# Side-chain chemistry at an antibody interface with CsbD

The helical surface of general stress protein CsbD from Methylobacterium mixes aliphatic side chains with lysines, glutamates and amides. A binder must cover the nonpolar groups while leaving their polar neighbors either solvated or paired. The binder here is an antibody Fv, numbered sequentially along each chain.

Target sequence, possibly one domain of the protein: MSSTTDKIKGLANEAVGNVKQGIGNVTDNDKLKAEGKAQELKGETQKTVGDAKDGVKNAADTVKSKL

Starting design: VH: EVTLKESGPALVKPTQTLTLTCTFSGFLFNNKHLAIGWIRQPPGKALEWLANIYPIGLIVYNPSLKNRLTISKDTSKNQVVLTMTNMDPVDTATYYCARLEPSAYDVWGQGTMVTVSS VL: DIQMTQSPSSLSASVGDRVTITCLASEDIYDLLAWYQQKPGKAPKLLIYAASILQSGVPSRFSGSGSGTDYTLTISSLQPEDFATYYCQQLADAIVTFGGGTKVEIK

Computed backbone of the complex, before any changes:
């Protein structure tokens, strides 16, 4: 799974999680708020994995260019 | 008002390359959660996703068509362009562009029918 | 990539009937599921996103439910304008997959 795929998964989950939290807050729906928060955190984790894969690739490319 | 409109040829010969342009208005293509996608539908058949492009340049293609597809954007013109190589009669379909926000296509173009025939 | 199995492929119903359409994903899609309505010669119209959230302007007789791999669109009391083809869609793996469609016809 590419860093691009992980980033896109993260964006989708983060955004849907935020919408669920917003609706949960306006409607006083604690279950929806909790679901939204969990999904937002999943999205942040997936985005972090994508960013980490880019960081490792960039570091490897930098090392190779100095050889 | 958010609108998208597909433009391109109505008729393409087998083996030729199809180029379709999606021209959009009423929103800025700069939100990281937003994408423009292409979806096609052969007559009487189900919807088939082709590609998504995000403002920051992330691109995803349908894996079964990946070798035939190229998607690009020109933000100065509010355009997204899809290119599909080696067209075949089975590629005859209505082609839609649509806005993804954030997990569903909330606005669709009216579609453009592309017929692939000798 | 994630497979979507939509059922039934077609159904016949009368005005006033309760209609249920099901989509099964091959793996958890975390509520990243949408439902569309499409009438002949028209582009699809978004009904439901995030599995259960009604799009603005969509009548409340439409509802979405489910989680994990199993998702359902329900029309509580079918109206004459609801005879159309319905599609589910997921993007949990960044690849967009549509279900095969359900044609709802007048009985």
């Amino acid at each position: 799974m590419s860093s691009t795929t992980d980033k896109i998964k993260g964006l989708a989950n983060e955004a849907v999680g935020n919408v669920k939290q917003g609706i949960g807050n306006v409607t006083d729906n604690d279950k929806l708020k909790a679901e939204g928060k969990a999904q937002e955190l999943k999205g942040e984790t997936q985005k972090t994995v994508g960013d980490a894969k880019d960081g490792v690739k960039n570091a490897a490319d930098t090392v190779k260019s100095k050889l | 008002e958010v609108t998208l409109k597909e433009s391109g040829p109505a008729l393409v010969k087998p083996t030729q390359t199809l180029t379709l342009t999606c021209t959009f208005s009423g929103f800025l293509f700069n939100n990281k959660h937003l994408a423009i996608g292409w979806i096609r539908q052969p007559p009487g058949k189900a919807l088939e996703w082709l590609a998504n492009i995000y403002p920051i340049g992330l691109i995803v293609y349908n894996p079964s068509l990946k070798n035939r597809l190229t998607i690009s954007k020109d933000t100065s013109k509010n355009q997204v362009v899809l290119t599909m190589t080696n067209m075949d009669p089975v590629d005859t379909a209505t082609y839609y562009c649509a806005r993804l926000e954030p997990s569903a296509y909330d606005v669709w173009g009216q579609g453009t029918m592309v017929t692939v025939s000798s | 990539d994630i497979q979507m199995t939509q059922s039934p492929s077609s159904l016949s119903a009368s005005v006033g009937d309760r209609v249920t359409i099901t989509c099964l994903a091959s793996e958890d899609i975390y509520d990243l599921l949408a439902w569309y309505q499409q009438k002949p010669g028209k582009a699809p119209k978004l009904l439901i996103y995030a599995a259960s959230i009604l799009q603005s302007g969509v009548p409340s007789r439409f509802s979405g439910s489910g989680s994990g791999t199993d998702y359902t669109l329900t029309i509580s009391s079918l109206q004459p304008e609801d005879f159309a083809t319905y599609y589910c869609q997921q993007l949990a793996d960044a690849i967009v997959t549509f279900g095969g469609g359900t044609k709802v016809e007048i009985k």

All structures and binding effects are computed, and none has been tested by experiment. Each trial modifies the current lead, initially the starting design, and is compared with it.

## Light-chain L32I and I53V

Light-chain L32I with I53V has a positive predicted effect. I32 keeps the leucine's contacts with target A12 and V16 and adds N13, while V53 still meets target I23. Light-chain A50 gains target V19, and light-chain Y30 hydrogen-bonds to target K42. Heavy-chain K32 loses target L11, and heavy-chain H33 loses its hydrogen bond to target E14. The β-branched side chains may fit the helix better, although their contributions cannot be separated. Both are carried forward.

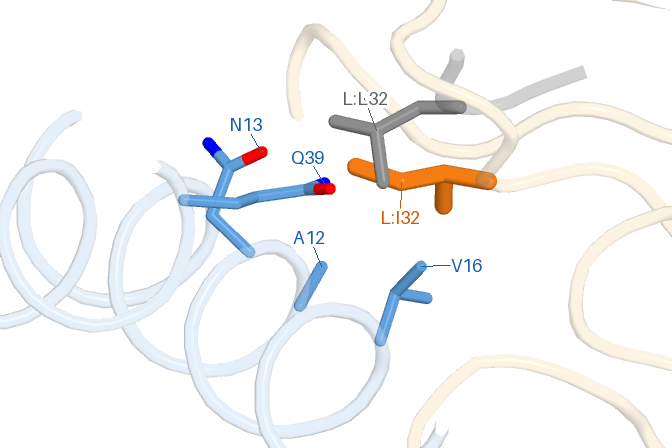
Light-chain L32I beside target A12, N13, V16 and Q39, with the old side chain gray, the new one orange and target residues blue. These views use one predicted model apiece and draw its polar contacts as dashes; the text counts only contacts that most of the models share.

## Light-chain D93F and A94V

The predicted effect of light-chain D93F with A94V is strongly negative. In the current lead, D93 grazes target T5 and K9, and A94 rests against T5 and I8. The variant cannot be placed reliably, perhaps because it adds bulk and removes a carboxylate near lysine. Neither mutation is kept.

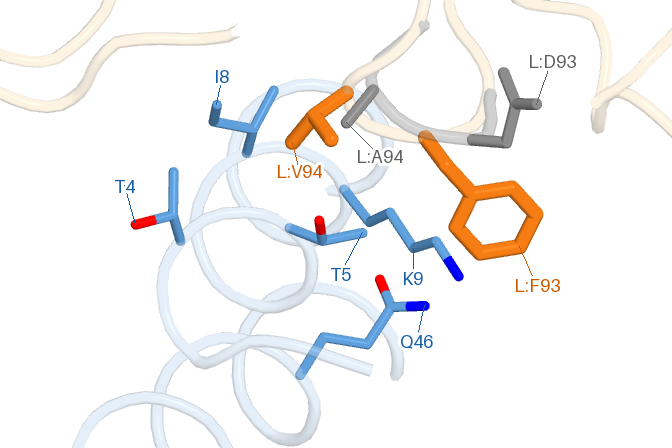
Light-chain D93F and A94V laid onto the earlier pose, near target T5, I8 and K9.

## Heavy-chain P55S and P102A

For heavy-chain P55S with P102A, the predicted effect is positive. Position 55 has no stable target contact before or after, and A102 touches target A15 less than proline does. However, heavy-chain K32 recovers target L11 and forms a salt bridge with E14. Removing the prolines may let the loops settle differently. This variant becomes the current lead.

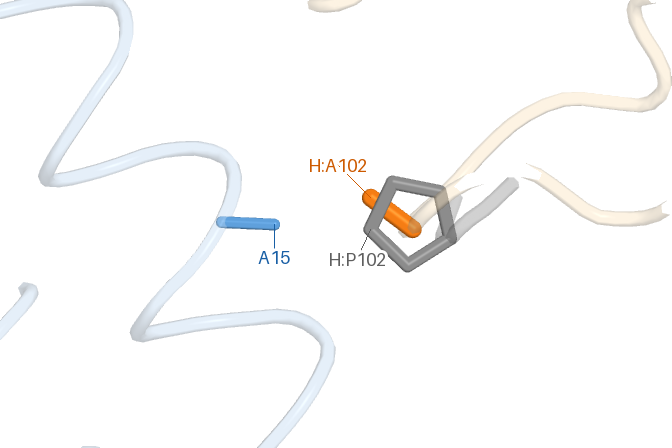
Heavy-chain P102A beside target A15.

## Light-chain A92Q and A94L

Light-chain A92Q and A94L together have a strongly negative predicted effect. Position 92 loses its faint contact with target K9, and position 94 moves from target T5 and I8 to V16, V19 and K20. The Fv adopts a different pose, suggesting that the original arrangement accommodates the larger pair poorly. The current lead stands.

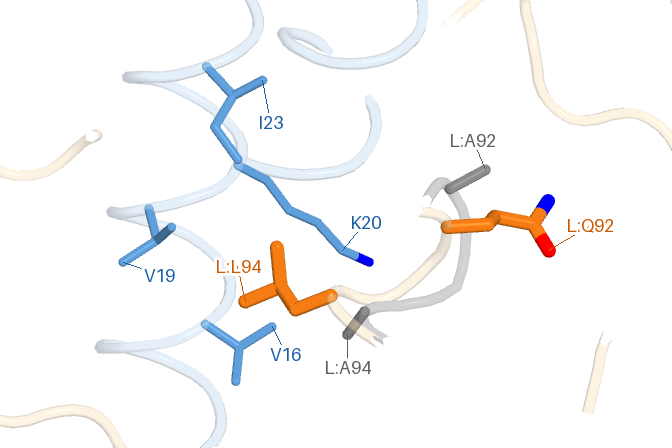
Light-chain A92Q and A94L near target V16, V19, K20 and I23, with the old binder laid onto the new pose.

## Light-chain Y30H and D31H

The prediction for light-chain Y30H with D31H is strongly negative. H30 retains the backbone hydrogen bond to target Q39 and also bonds to K42. H31 still lies against target K20, but a hydrogen bond replaces the salt bridge. A mostly neutral histidine probably complements lysine less well than aspartate does. Both mutations are dropped.

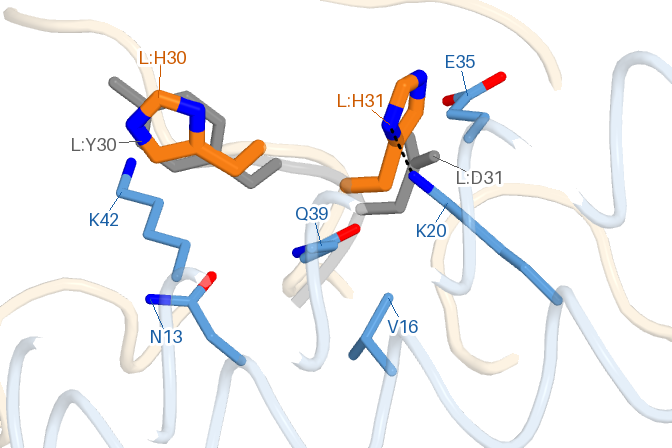
Light-chain Y30H and D31H with target K20, E35, Q39 and K42.

## Light-chain Y49F and D93Y

Combining light-chain Y49F and D93Y gives a strongly negative predicted effect. Framework residue Y49 only brushes target V19, as D93 does T5 and K9, yet the variant has no dependable pose. These marginal contacts do not explain so large a loss, and the current lead remains.

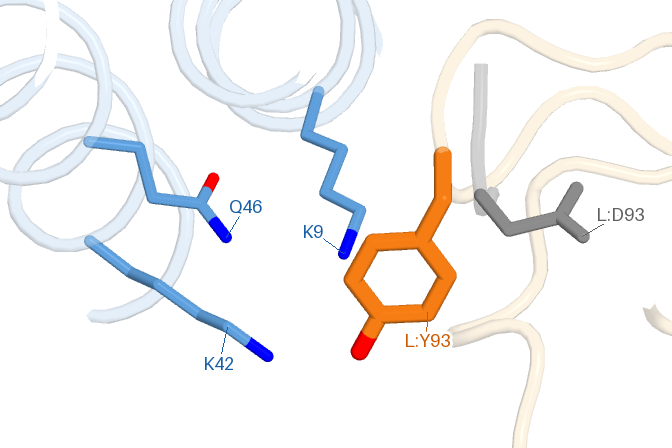
Light-chain D93Y laid onto the earlier pose, near target K9, K42 and Q46.

## Heavy-chain S103G and light-chain A92D

Heavy-chain S103G with light-chain A92D is strongly negative in prediction. The original residues skim target V16 and K9, respectively, and the variant's placement is uncertain. Glycine may loosen its loop, or aspartate may be costly to desolvate despite the nearby lysine. Neither is retained.

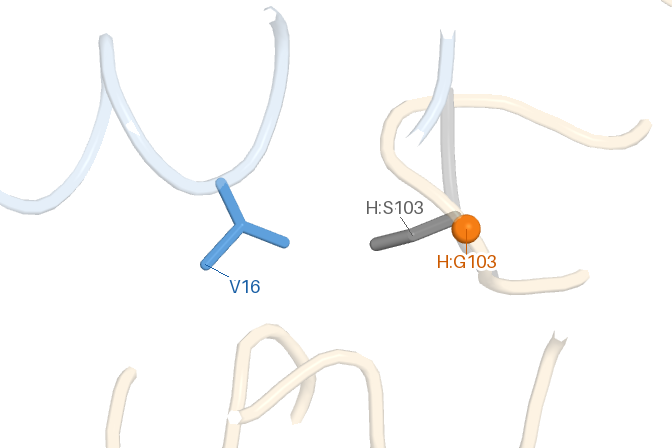
Heavy-chain S103G laid onto the earlier pose, beside target V16.

## Heavy-chain V60A and light-chain Y30T

A positive predicted effect follows from heavy-chain V60A with light-chain Y30T. A60 largely withdraws from target I8. T30 preserves the backbone hydrogen bond to target Q39 and adds a hydrogen bond to N13, while light-chain V53 regains contact with target I23. Pairing a short polar side chain with that amide may outweigh the reduced packing, though neither mutation is tested alone. Both enter the current lead.

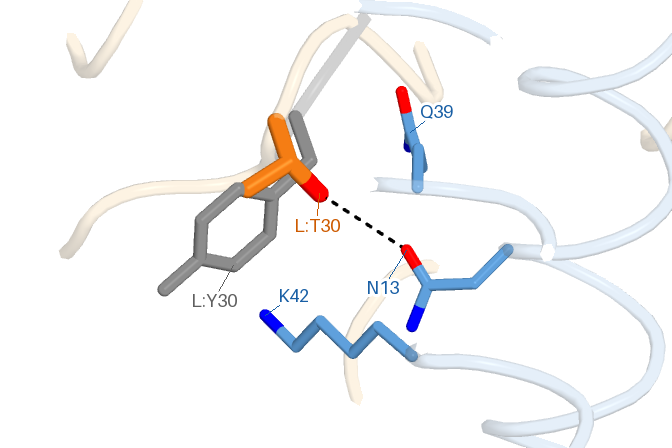
Light-chain Y30T with target N13, Q39 and K42.

## Heavy-chain I59F and light-chain A94Y

With heavy-chain I59F and light-chain A94Y, the predicted effect is negative. Position 59 stays at the fringe of target T4 and I8, and Y94 meets T5 and I8 just as alanine does. The rings gain no new partners, while light-chain A50 loses target V16. The pair is discarded.

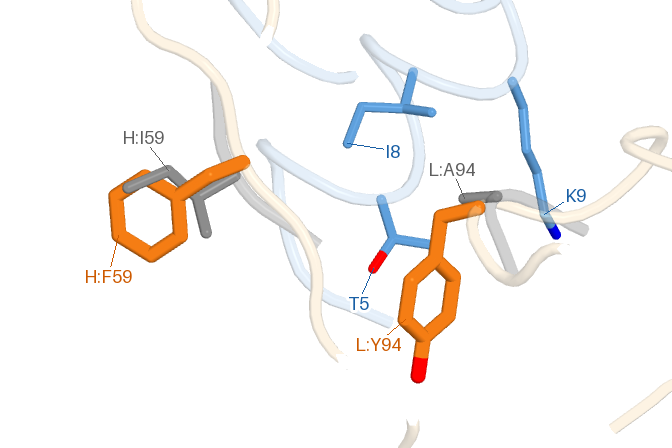
Light-chain A94Y and heavy-chain I59F with target T5, I8 and K9.

## Heavy-chain H33A and light-chain L91V

The predicted effect of heavy-chain H33A with light-chain L91V is roughly neutral. A33 gives up most of the histidine's contact with target L11, and position 91 remains in slight contact with target A12. The histidine ring therefore seems dispensable in this pairing. The current lead is unchanged.

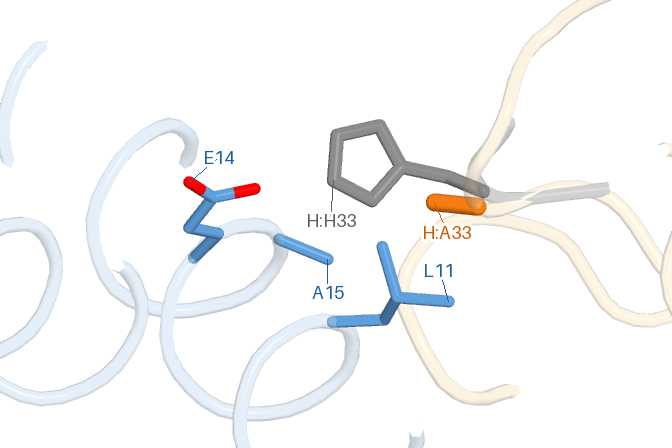
Heavy-chain H33A near target L11, E14 and A15.

## Heavy-chain H33V and light-chain A92Q

Heavy-chain H33V plus light-chain A92Q has a strongly negative predicted effect. H33 lies against target L11 and A92 borders target K9, but no reliable complex emerges after mutation. The tolerance of H33A and the earlier loss involving A92Q cast suspicion on glutamine, without clearing valine. Neither mutation advances.

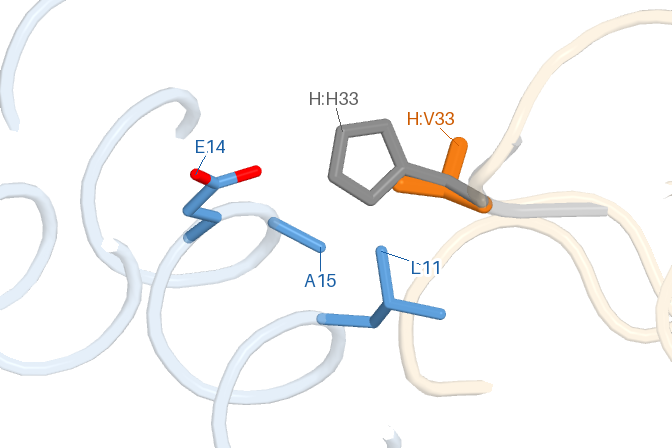
Heavy-chain H33V laid onto the earlier pose, near target L11, E14 and A15.

## Heavy-chain L58M and S103R

For heavy-chain L58M with S103R, the prediction is strongly negative. In the current lead, L58 covers target K7 and I8, while S103 sits just within reach of A12, A15 and V16. The variant lacks a credible pose and is set aside. A long, charged arginine plausibly suits that nonpolar patch poorly.

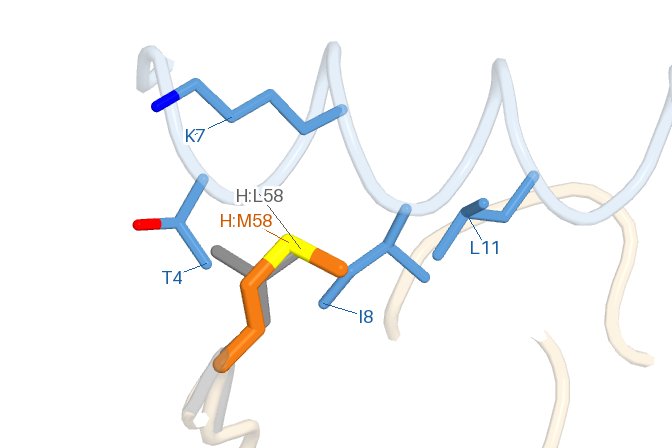
Heavy-chain L58M with target T4, K7, I8 and L11.

## Heavy-chain L58W and light-chain Y49L

Heavy-chain L58W and light-chain Y49L produce a negative predicted effect. W58 adds target T4 and L11 to K7 and I8, and L49 keeps the packing against target V19 that Y49 now makes. Heavy-chain S103 gains a hydrogen bond to the backbone of target A12, and light-chain V53 reaches target V19. The broader contacts leave the loss unexplained, and the current lead holds.

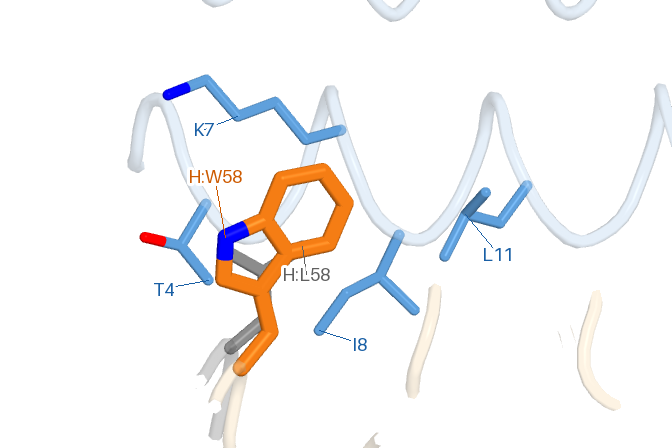
Heavy-chain L58W with target T4, K7, I8 and L11.

## Light-chain L91D and D93Y

Light-chain L91D with D93Y yields a strongly negative predicted effect. Glancing contacts, from L91 to target A12 and from D93 to target T5 and K9, give way to an unresolved pose. Charge at position 91 may contribute, but every variant with an aromatic residue at 93 shares this outcome. Both mutations are rejected.

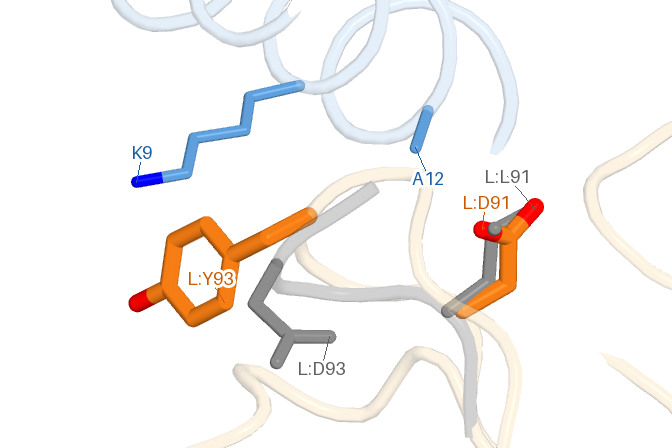
Light-chain L91D and D93Y laid onto the earlier pose, near target K9 and A12.

## Heavy-chain Y54F and L58Y

The predicted effect of heavy-chain Y54F with L58Y is strongly negative. The pose shifts: position 54 loses target I8 and L11, position 58 trades K7 and I8 for L11, and light-chain V53 leaves target I23. The missing hydroxyl or the larger neighbor may disturb how this loop seats. The variant is not kept.

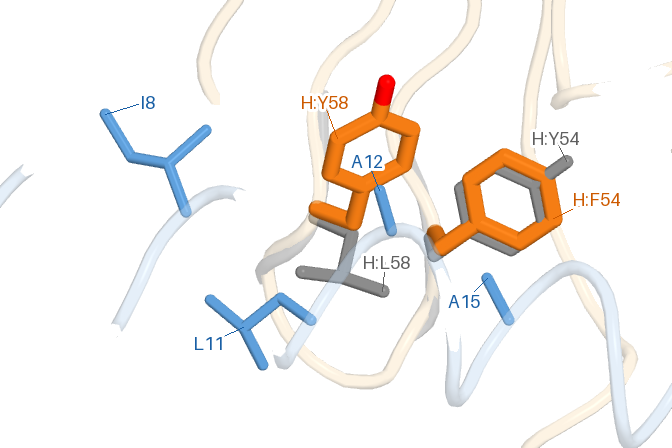
Heavy-chain Y54F and L58Y near target I8, L11, A12 and A15, with the old binder laid onto the new pose.

## Heavy-chain L58P and light-chain D31N

Heavy-chain L58P with light-chain D31N has a negative predicted effect. P58 still contacts target K7 and I8, but N31 exchanges the salt bridge to target K20 for a hydrogen bond, and light-chain V53 loses target I23. As with D31H, the missing charge is a plausible cause, although proline may also distort its loop. The current lead is retained.

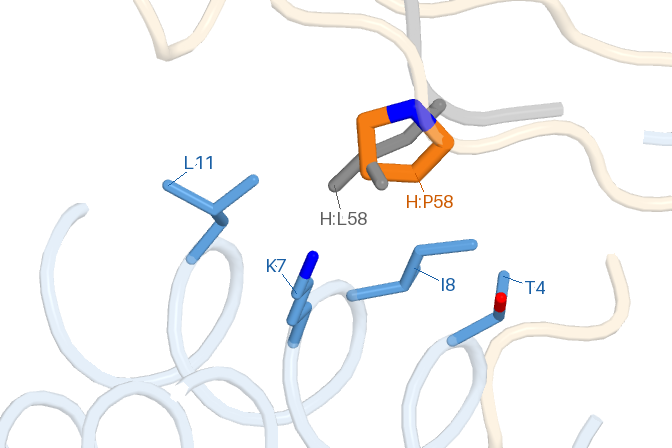
Heavy-chain L58P with target T4, K7, I8 and L11.

## The resulting design and the target's preferences

The best design carries heavy-chain P55S, V60A and P102A with light-chain Y30T, L32I and I53V. Their combined predicted effect relative to the start is strongly positive, with moderate confidence in the modeled interface.

Its sequence: VH: EVTLKESGPALVKPTQTLTLTCTFSGFLFNNKHLAIGWIRQPPGKALEWLANIYSIGLIAYNPSLKNRLTISKDTSKNQVVLTMTNMDPVDTATYYCARLEASAYDVWGQGTMVTVSS VL: DIQMTQSPSSLSASVGDRVTITCLASEDITDILAWYQQKPGKAPKLLIYAASVLQSGVPSRFSGSGSGTDYTLTISSLQPEDFATYYCQQLADAIVTFGGGTKVEIK

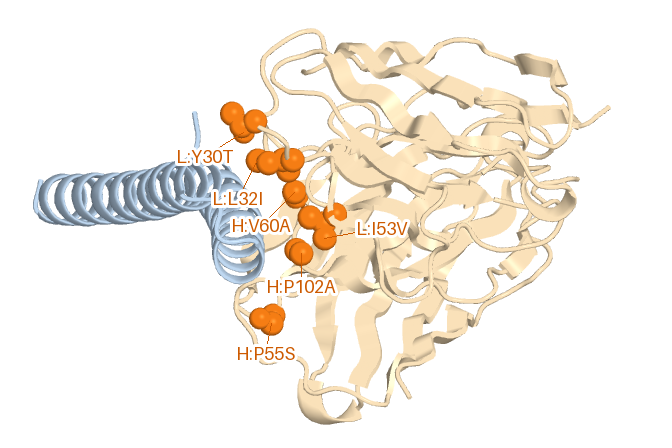
The whole final complex, with the target pale blue, the binder pale orange and side chains that differ from the start as orange spheres.

The predictions favor closely fitted nonpolar packing along the target helix. Aromatic Y54 and aliphatic L58 of the heavy chain cover target K7, I8 and L11, and the small light-chain A94 meets target T5 and I8. In the light chain, compact I32, A50 and V53 join aromatic Y49 along the face from target A12 to I23.

The favored polar partners are a carboxylate at light-chain 31 for target K20, a short hydroxyl side chain at light-chain 30 for target N13, and a lysine at heavy-chain 32 for target E14, although that lysine is never varied.

The predictions disfavor enlarging light-chain A92 or A94, placing aromatics at light-chain 93, neutralizing light-chain D31, and replacing heavy-chain L58 or S103 with the residues tried. Because the mutations come in pairs, each positional preference remains an inference.